An aspartate on a helix of the target, a 2,3-diphosphoglycerate-dependent phosphoglycerate mutase from Lactobacillales, marked the site examined here. The binder was a 125-residue nanobody (VHH). All structures and binding outcomes came from computed models of the complex, and none was measured.

Target sequence: MKKWYLMRHGQTDYNRRRCFYGSHDVSINEQGQKDAKQLQLLMQEYPVDVIYTSCLKRTQETAQLAYPDRQIQSIGDFDERGFGQWEGLTADEIQAAFPEVWQAWLGAPFEVTPPEAEVFSDFQARVWTATDCLLDSADESMALVAHLGVLRLIYQHLVDGEAVFWNIDVPQGRVLLLEERDQTWQATLL

Starting nanobody: QVQLQESGGGLVQPGGSLRLSCAASGFTLSDYSMSWVRQAPGEGREWVSYITKYLNRTYYADSVKGRFTIARDNVKNTLYLLMDSLKSDDTAVYYCARIRFKLVGNRLHISVDVWGQGTQVTVSS

A model of the two together, with the target as the first chain:
């Protein structure tokens, strides 16, 4: 029986300003530090064998605050999807600067690749492969501090492959618990 | 004793097919991720395919995709590699391996904890 505690990194200024980003390696902001402390309080009653992050510092900073006395292991395949030339821009700024590709993307967000961005299927493949590798781990419980896109892909892969990507949410400061029993996964928002 | 015993190699013409078998003893095959690795003359070892213990996800090297199939029979405790459309550059010793996934630095790597003895596949006209 496996227990996976999935957490989103704390807020950054790009989240506050509603910017697209993934590969830009920005730090959590003051609210993000509060988000991480909320995770620390929540996780006091849920001991884990191992703690993972992505290689982006916002996940590492969040995990360090949530688990101040624990070792943290970073996995690059859990980095957020790169958004290329859209990084750091709001939807209004993207629409103004890239009007044709913006409209195409709204109609087919998994098929249309923003300029210089990571292809969505490549992002999905690396996250699902890393998920399968961790499933082979001997660890019975783990925490992962990562990014909303990554957590959505893990949820689809383990819990419900028919789930609508955009409807899957893991709020900052909250924990999505995935539990495996008899090869069936259940999800609980803690 | 934990052992892996390969069989089914041999000489085959280009375009031919072979099925390699790997009998596992001393452990339950379904409890582990398993792989096929090959080594051509004068070359290093090359990952061919692997199958995960959880969800039975299969992965293939680009050089064999669409031509090779990894499978296992948990009743017979046996791993298979079904090879179709063989080419001369598939000539190698093929090893069955029991594997673990291991985080090294920030990347997930395959580590072998049990090797088989190998079986020769030769594709020649």
């Amino acid at each position: 029986m496996k227990k996976w505690y999935l957490m989103r990194h704390g807020q950054t200024d790009y989240n506050r300003r509603r910017c697209f980003y993934g590969s830009h390696d920005v730090s959590i902001n003051e609210q993000g530090q509060k988000d991480a402390k909320q995770l620390q309080l929540l996780m006091q009653e849920y001991p884990v064998d191992v703690i993972y992050t992505s290689c982006l510092k916002r996940t590492q900073e969040t995990a360090q605050l949530a688990y101040p006395d624990r070792q943290i292991q970073s996995i690059g395949d859990f980095d957020e999807r790169g958004f290329g030339q859209w990084e750091g821009l709001t939807a209004d700024e993207i629409q103004a600067a890239f009007p044709e590709v913006w409209q195409a993307w709204l109609g087919a967000p998994f098929e249309v690749t923003p300029p210089e961005a990571e292809v969505f299927s490549d992002f999905q493949a690396r996250v699902w492969t890393a998920t399968d590798c961790l499933l082979d781990s001997a660890d019975e419980s783990m925490a992962l501090v990562a990014h909303l896109g990554v957590l959505r892909l893990i949820y689809q892969h383990l819990v419900d492959g028919e789930a609508v990507f955009w409807n899957i949410d893991v709020p900052q400061g909250r924990v999505l618990l995935l539990e495996e029993r008899d090869q069936t996964w259940q999800a609980t928002l803690l | 004793q934990v052992q892996l015993q390969e069989s089914g190699g041999g000489l085959v013409q280009p375009g031919g097919s072979l099925r390699l078998s790997c009998a596992a003893s001393g452990f339950t095959l379904s409890d582990y991720s398993m792989s096929w690795v090959r080594q051509a003359p004068g070359e290093g070892r090359e990952w061919v395919s692997y199958i995960t213990k959880y969800l039975n996800r299969t992965y293939y090297a680009d050089s064999v995709k669409g031509r090779f199939t990894i499978a296992r029979d948990n009743v017979k405790n046996t791993l298979y590699l079904l090879m179709d459309s063989l080419k001369s550059d598939d000539t190698a010793v093929y090893y069955c391996a029991r594997i673990r996934f291991k985080l090294v630095g920030n990347r997930l790597h395959i580590s072998v904890d049990v090797w088989g003895q190998g079986t020769q596949v030769t594709v020649s006209s």

Residues were numbered sequentially along each chain, not by an antibody scheme. Each variant was made from the current lead, initially the starting nanobody, which had no reliable pose on the target.

## Variant 1

For predicted binding, L55R/K102Q/V104P/G105A was detrimental. With these changes in CDR2 and CDR3, the nanobody still could not be placed reliably, so no contacts explained the decline.

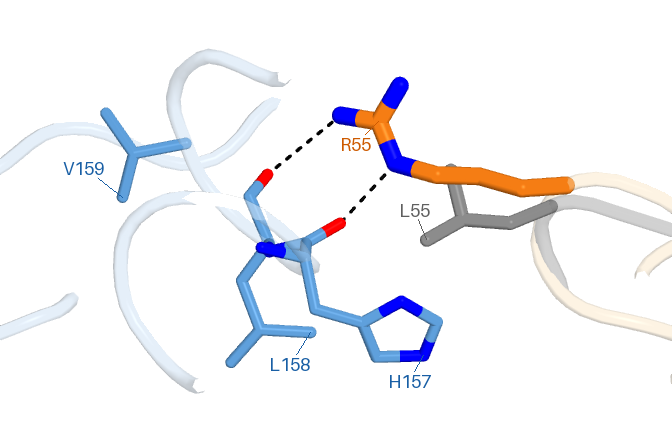
L55R near target H157, L158 and V159, with the old binder laid onto the new pose (old side chain gray, new orange, target residues blue). Here and below, any dashes link polar atoms that lie close in one sampled model; the description keeps to bonds found in a majority of the models.

## Variant 2

The computed call on Y54L/L55G/Y59K/G105F was worse. Two CDR2 tyrosines were removed and CDR3 gained an aromatic ring, but the pose remained uncertain and offered no explanation.

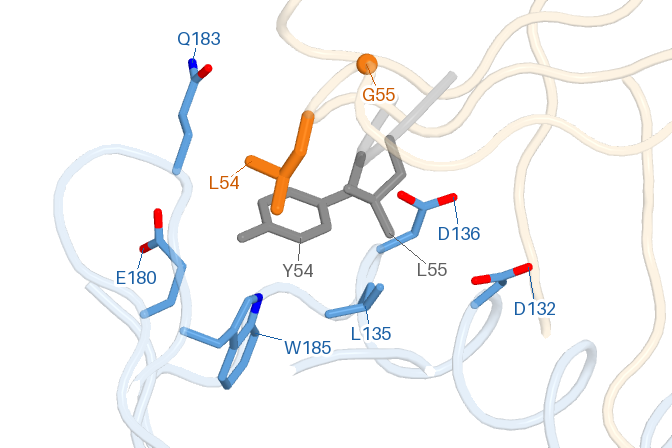
Y54L/L55G near target D132, L135, D136, E180, Q183 and W185.

## Variant 3

The L55R change alone seemed to help in the model, and it became the current lead. The nanobody now had a credible pose, in which this CDR2 arginine lay against target H157 and hydrogen-bonded to the backbone of H157 and L158. Arginine can donate hydrogen bonds to backbone carbonyls, which leucine's side chain cannot, and this probably anchored the loop. In variant 1, the accompanying CDR3 changes had apparently cancelled the benefit.

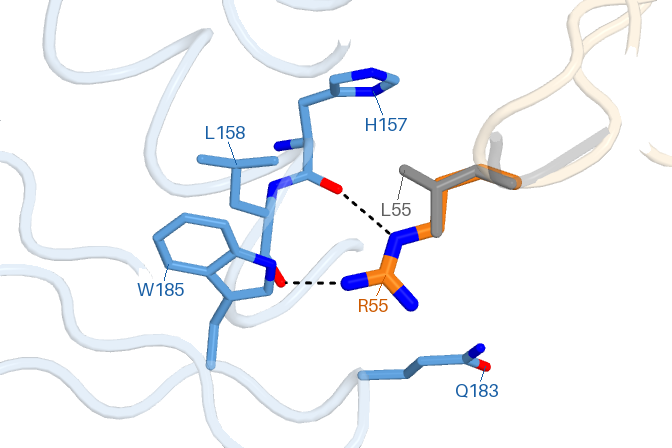
L55R near target H157, L158, Q183 and W185, with the old binder laid onto the new pose.

## Variant 4

K53H/Y59G/F101Y/L108F was expected to bind far more poorly than the current lead, and its pose became unreliable. In CDR2, K53 had formed a salt bridge with target D136, and Y59 had touched target A125. In CDR3, F101 had rested on target T129 and C133, and L108 on target A130 and C133. Lost charge, lost packing or added bulk could each have been responsible.

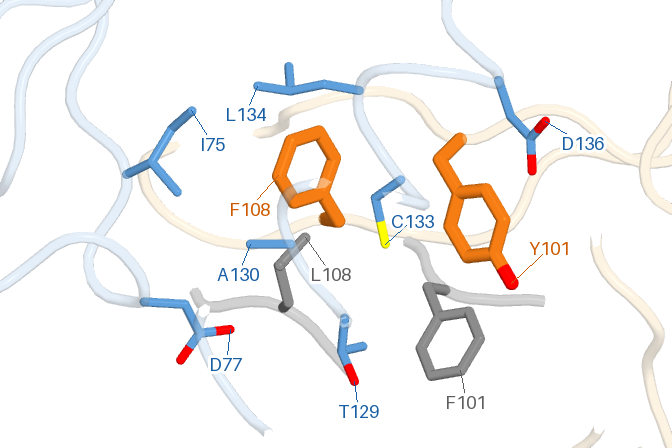
L108F/F101Y near target I75, T129, A130, C133, L134 and D136.

## Variant 5

As far as modelled binding went, S33A/I99S/N106H/V112P was beneficial, and it was carried forward. In CDR3, H106 kept the asparagine's contact with target C55 and its backbone pairing with target G76, while adding packing and a hydrogen bond at the backbone of target S74. A33 in CDR1 grazed target D136, and binder S99 and P112 made no lasting contact.

The pose also shifted. Binder K53 gave up its salt bridge, but the backbones of binder K53 and Y54 now hydrogen-bonded to target D136. No single change could take the credit.

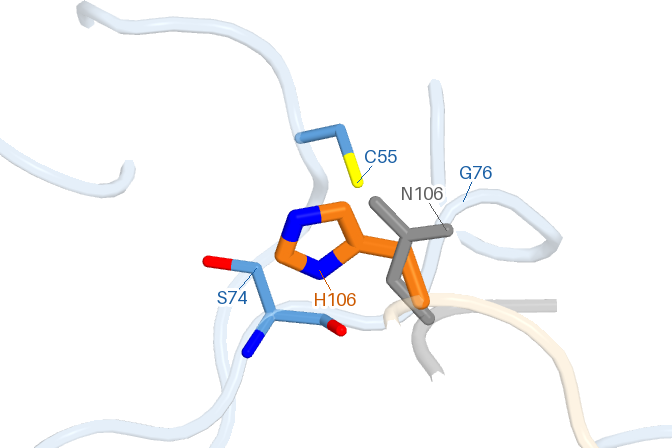
N106H near target C55, S74 and G76.

## Variant 6

For K53H/R55I, the prediction was far worse. Binder K53 had lain against target D136, and binder R55 had bonded to the backbone of target H157 and Q183; afterwards no dependable pose remained. Isoleucine could not replace arginine's hydrogen bonds, a plausible cause, although K53H had also featured in the collapse of variant 4.

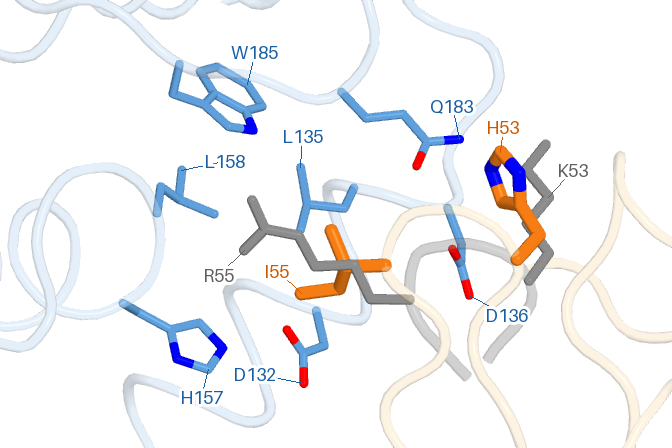
K53H/R55I near target D132, D136, H157, L158, Q183 and W185.

## Variant 7

The A33S/S111A changes seemed to hurt predicted binding. The restored CDR1 serine hydrogen-bonded to target D136, but the backbones of binder K53 and Y54 lost their bonds to that aspartate, and binder R55 lost its bond to target Q183. Binder position 111 had no stable contact either way. The serine may have competed with CDR2 for the carboxylate.

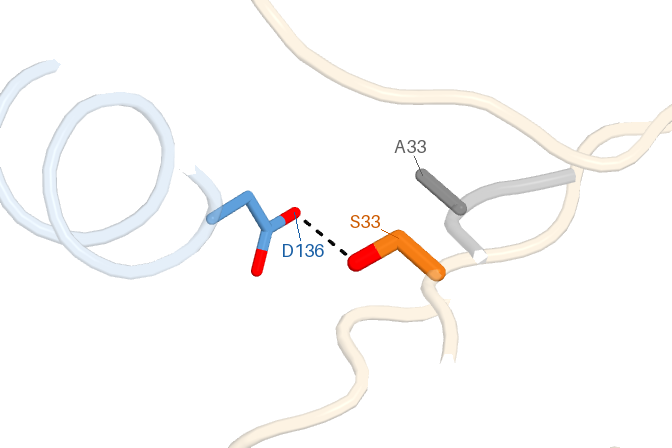
A33S beside target D136.

## Variant 8

H106V was modelled as a poorer binder than the current lead. Valine preserved the packing against target C55 and S74 and the backbone pairing with target G76, but could not hydrogen-bond to the S74 backbone. That polar contact probably mattered, since new packing between binder T52 and target D132 did not compensate.

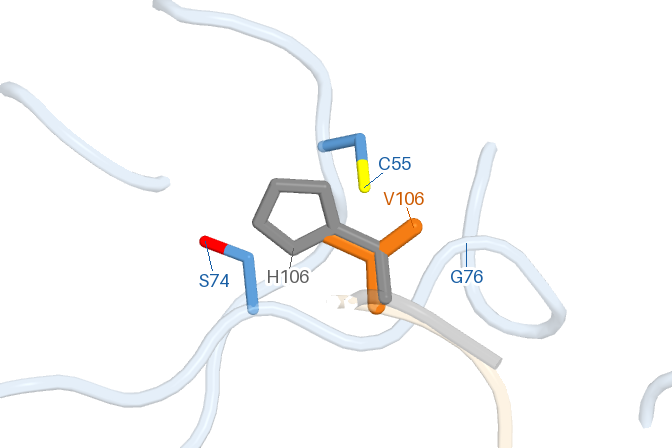
H106V near target C55, S74 and G76.

## Variant 9

For computed binding, R100S/K102P was highly beneficial, and it became the current lead. Neither CDR3 position held a steady contact before or after. Elsewhere, binder T52 met target D136, binder K53 gained a hydrogen bond to that residue's backbone, and binder L103 reached target Y52. Binder R57 and L108 left target H157 and I75, respectively. The gain was presumably indirect: proline may have stiffened the loop, or shedding positive charge may have changed its shape.

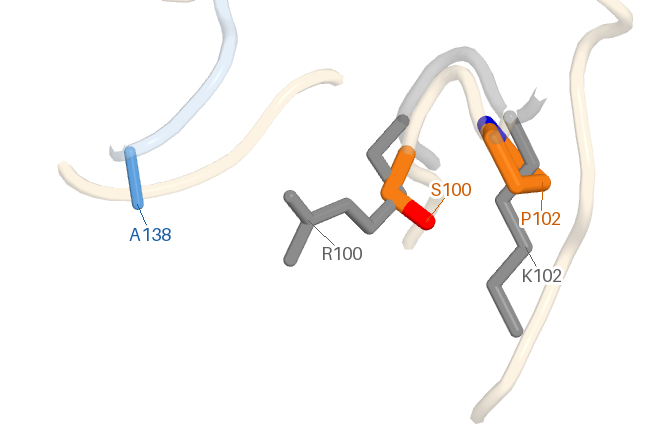
R100S/K102P near target A138.

## Variant 10

The modelled verdict on R55L/S99L/P102K/H106N was far worse. The nanobody no longer settled into a trustworthy pose. It had lost the side chains that bonded to the backbone of target Q183 and S74, as well as the recently added proline. Several earlier gains were probably undone together.

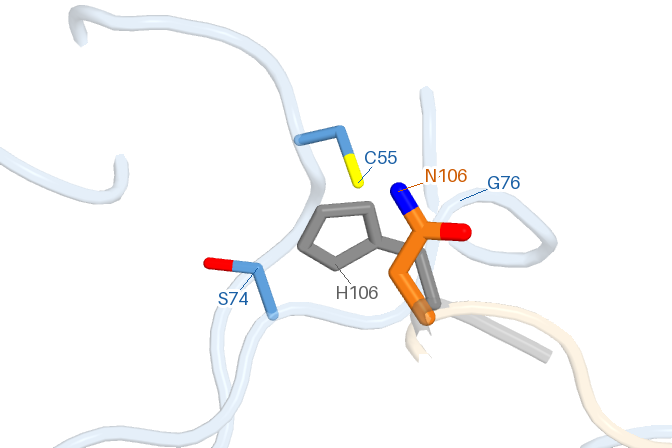
H106N near target C55, S74 and G76.

## Variant 11

The N56G/G105D/H109R/I110L changes appeared to help predicted binding and were kept. None of the new residues touched the target consistently, and binder G105 had only brushed target S74. Binder L108 regained target I75, while binder L103 lost target Y52. The loops may have adjusted favorably, but the contacts did not clearly explain the improvement.

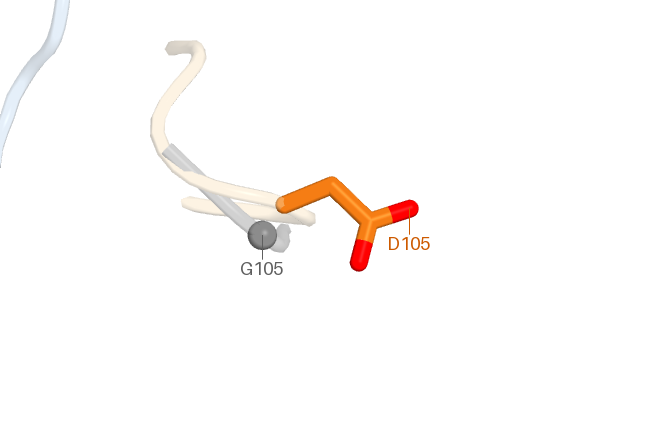
G105D, with no target residue close enough to draw.

## Variant 12

L29I/R109E was expected to bind on par with the current lead and was not adopted. Neither position, in CDR1 and CDR3 respectively, engaged the target before or after, which probably explained why even a charge reversal was tolerated.

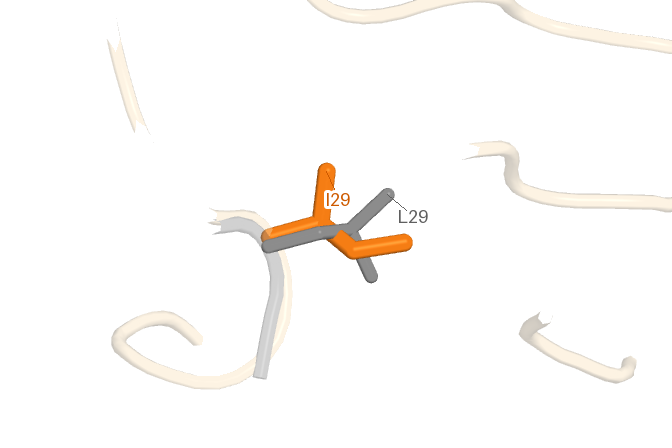
L29I, with no target residue close enough to draw.

## Variant 13

In terms of predicted binding, L108V was detrimental. This CDR3 leucine had spanned a hydrophobic patch of target I75, A130, C133 and L134, whereas valine reached only C133 and L134. One carbon shorter, it seemed too small to cover the patch.

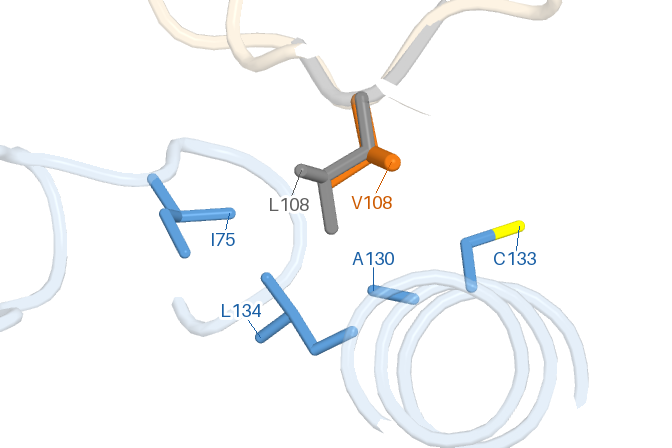
L108V near target I75, A130, C133 and L134.

## Variant 14

For R55G/G56S/S100R/S111A, the computed call was far worse. Binder G55 merely skimmed target Q183, where arginine had made a hydrogen bond. Bonds from binder K53 to the target D136 backbone and from binder Y54 to target W185 also disappeared, despite some new packing nearby. The other changed positions made no stable contact, but S100R partly reversed variant 9, so the loss could not be assigned to R55G alone.

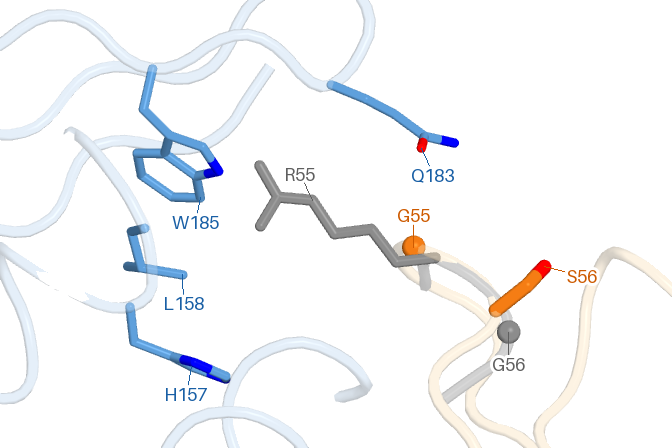
R55G/G56S near target H157, L158, Q183 and W185.

## Variant 15

The A33Y/T52H/F101W/H106M changes seemed to hurt badly in the model, leaving no reliable pose. Binder A33, T52 and F101 had all bordered target D136, so larger rings may have crowded it. Methionine also lacked the hydrogen-bond donor that binder H106 had offered target S74. These effects could not be separated.

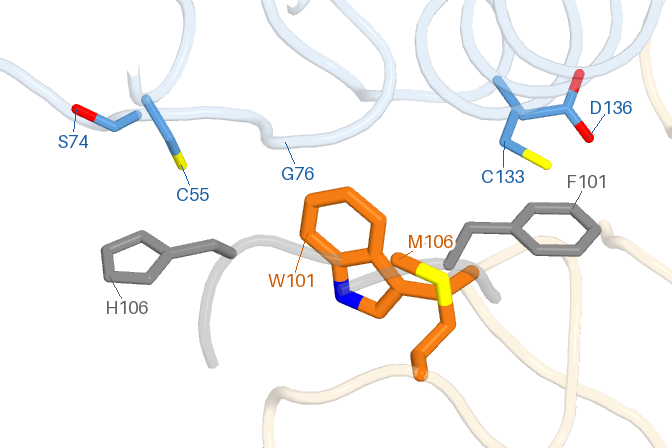
H106M/F101W near target C55, S74, G76, C133 and D136, with the variant laid onto the earlier design's pose.

## Variant 16

A33N was predicted to be a much poorer binder than the current lead. The asparagine pressed against target D136 and hydrogen-bonded to it, while the backbones of binder K53 and Y54 lost their bonds to that residue. This single change echoed variant 7 and suggested that a new hydrogen bond can cost more than it adds when it displaces existing ones.

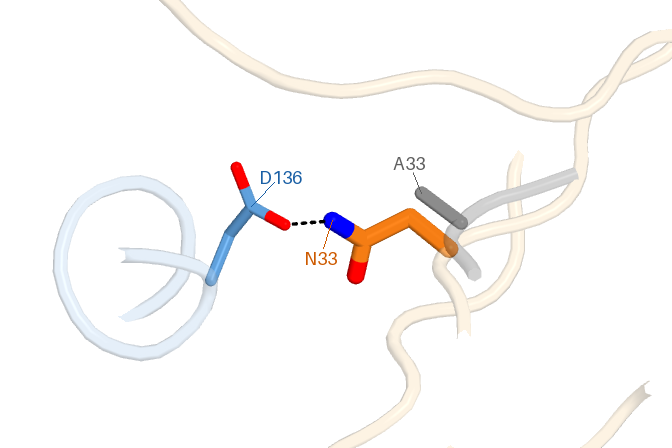
A33N beside target D136.

## The final design

The best design was variant 11, carrying S33A/L55R/N56G/I99S/R100S/K102P/G105D/N106H/H109R/I110L/V112P. It was predicted to bind far better than the starting nanobody, through a confidently modelled interface.

Final sequence: QVQLQESGGGLVQPGGSLRLSCAASGFTLSDYAMSWVRQAPGEGREWVSYITKYRGRTYYADSVKGRFTIARDNVKNTLYLLMDSLKSDDTAVYYCARSSFPLVDHRLRLSPDVWGQGTQVTVSS

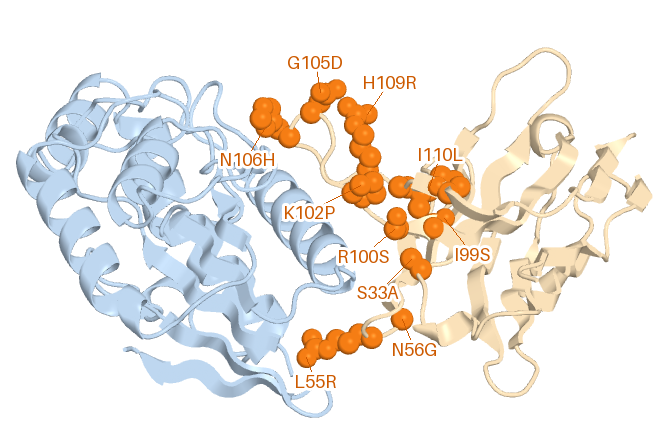
The final complex, with the target pale blue, the binder pale orange and side chains that differ from the start as orange spheres.

## What the predictions favored

In CDR2, the predictions favored K53 and Y54 holding target D136 through their backbones, with the tyrosine also lying against target L135, E180 and Q183 and bonding to target W185. They preferred a long hydrogen-bond donor, arginine, at binder position 55. Binder R57 and Y59 engaged target D132 through a salt bridge and a hydrogen bond, though neither was tested alone.

In CDR3, hydrophobic F101, L103 and L108 covered the surface around target I75 and C133, with leucine preferred to valine at 108. Binder position 106 was best served by histidine, which could both pack and hydrogen-bond at target S74. The S100/P102 pair helped without direct contact.

The models disfavored stripping the donors from binder positions 55 and 106, shortening binder L108, or adding bulk around target D136. They favored a small, nonpolar alanine at binder position 33, leaving that aspartate free for the CDR2 backbone.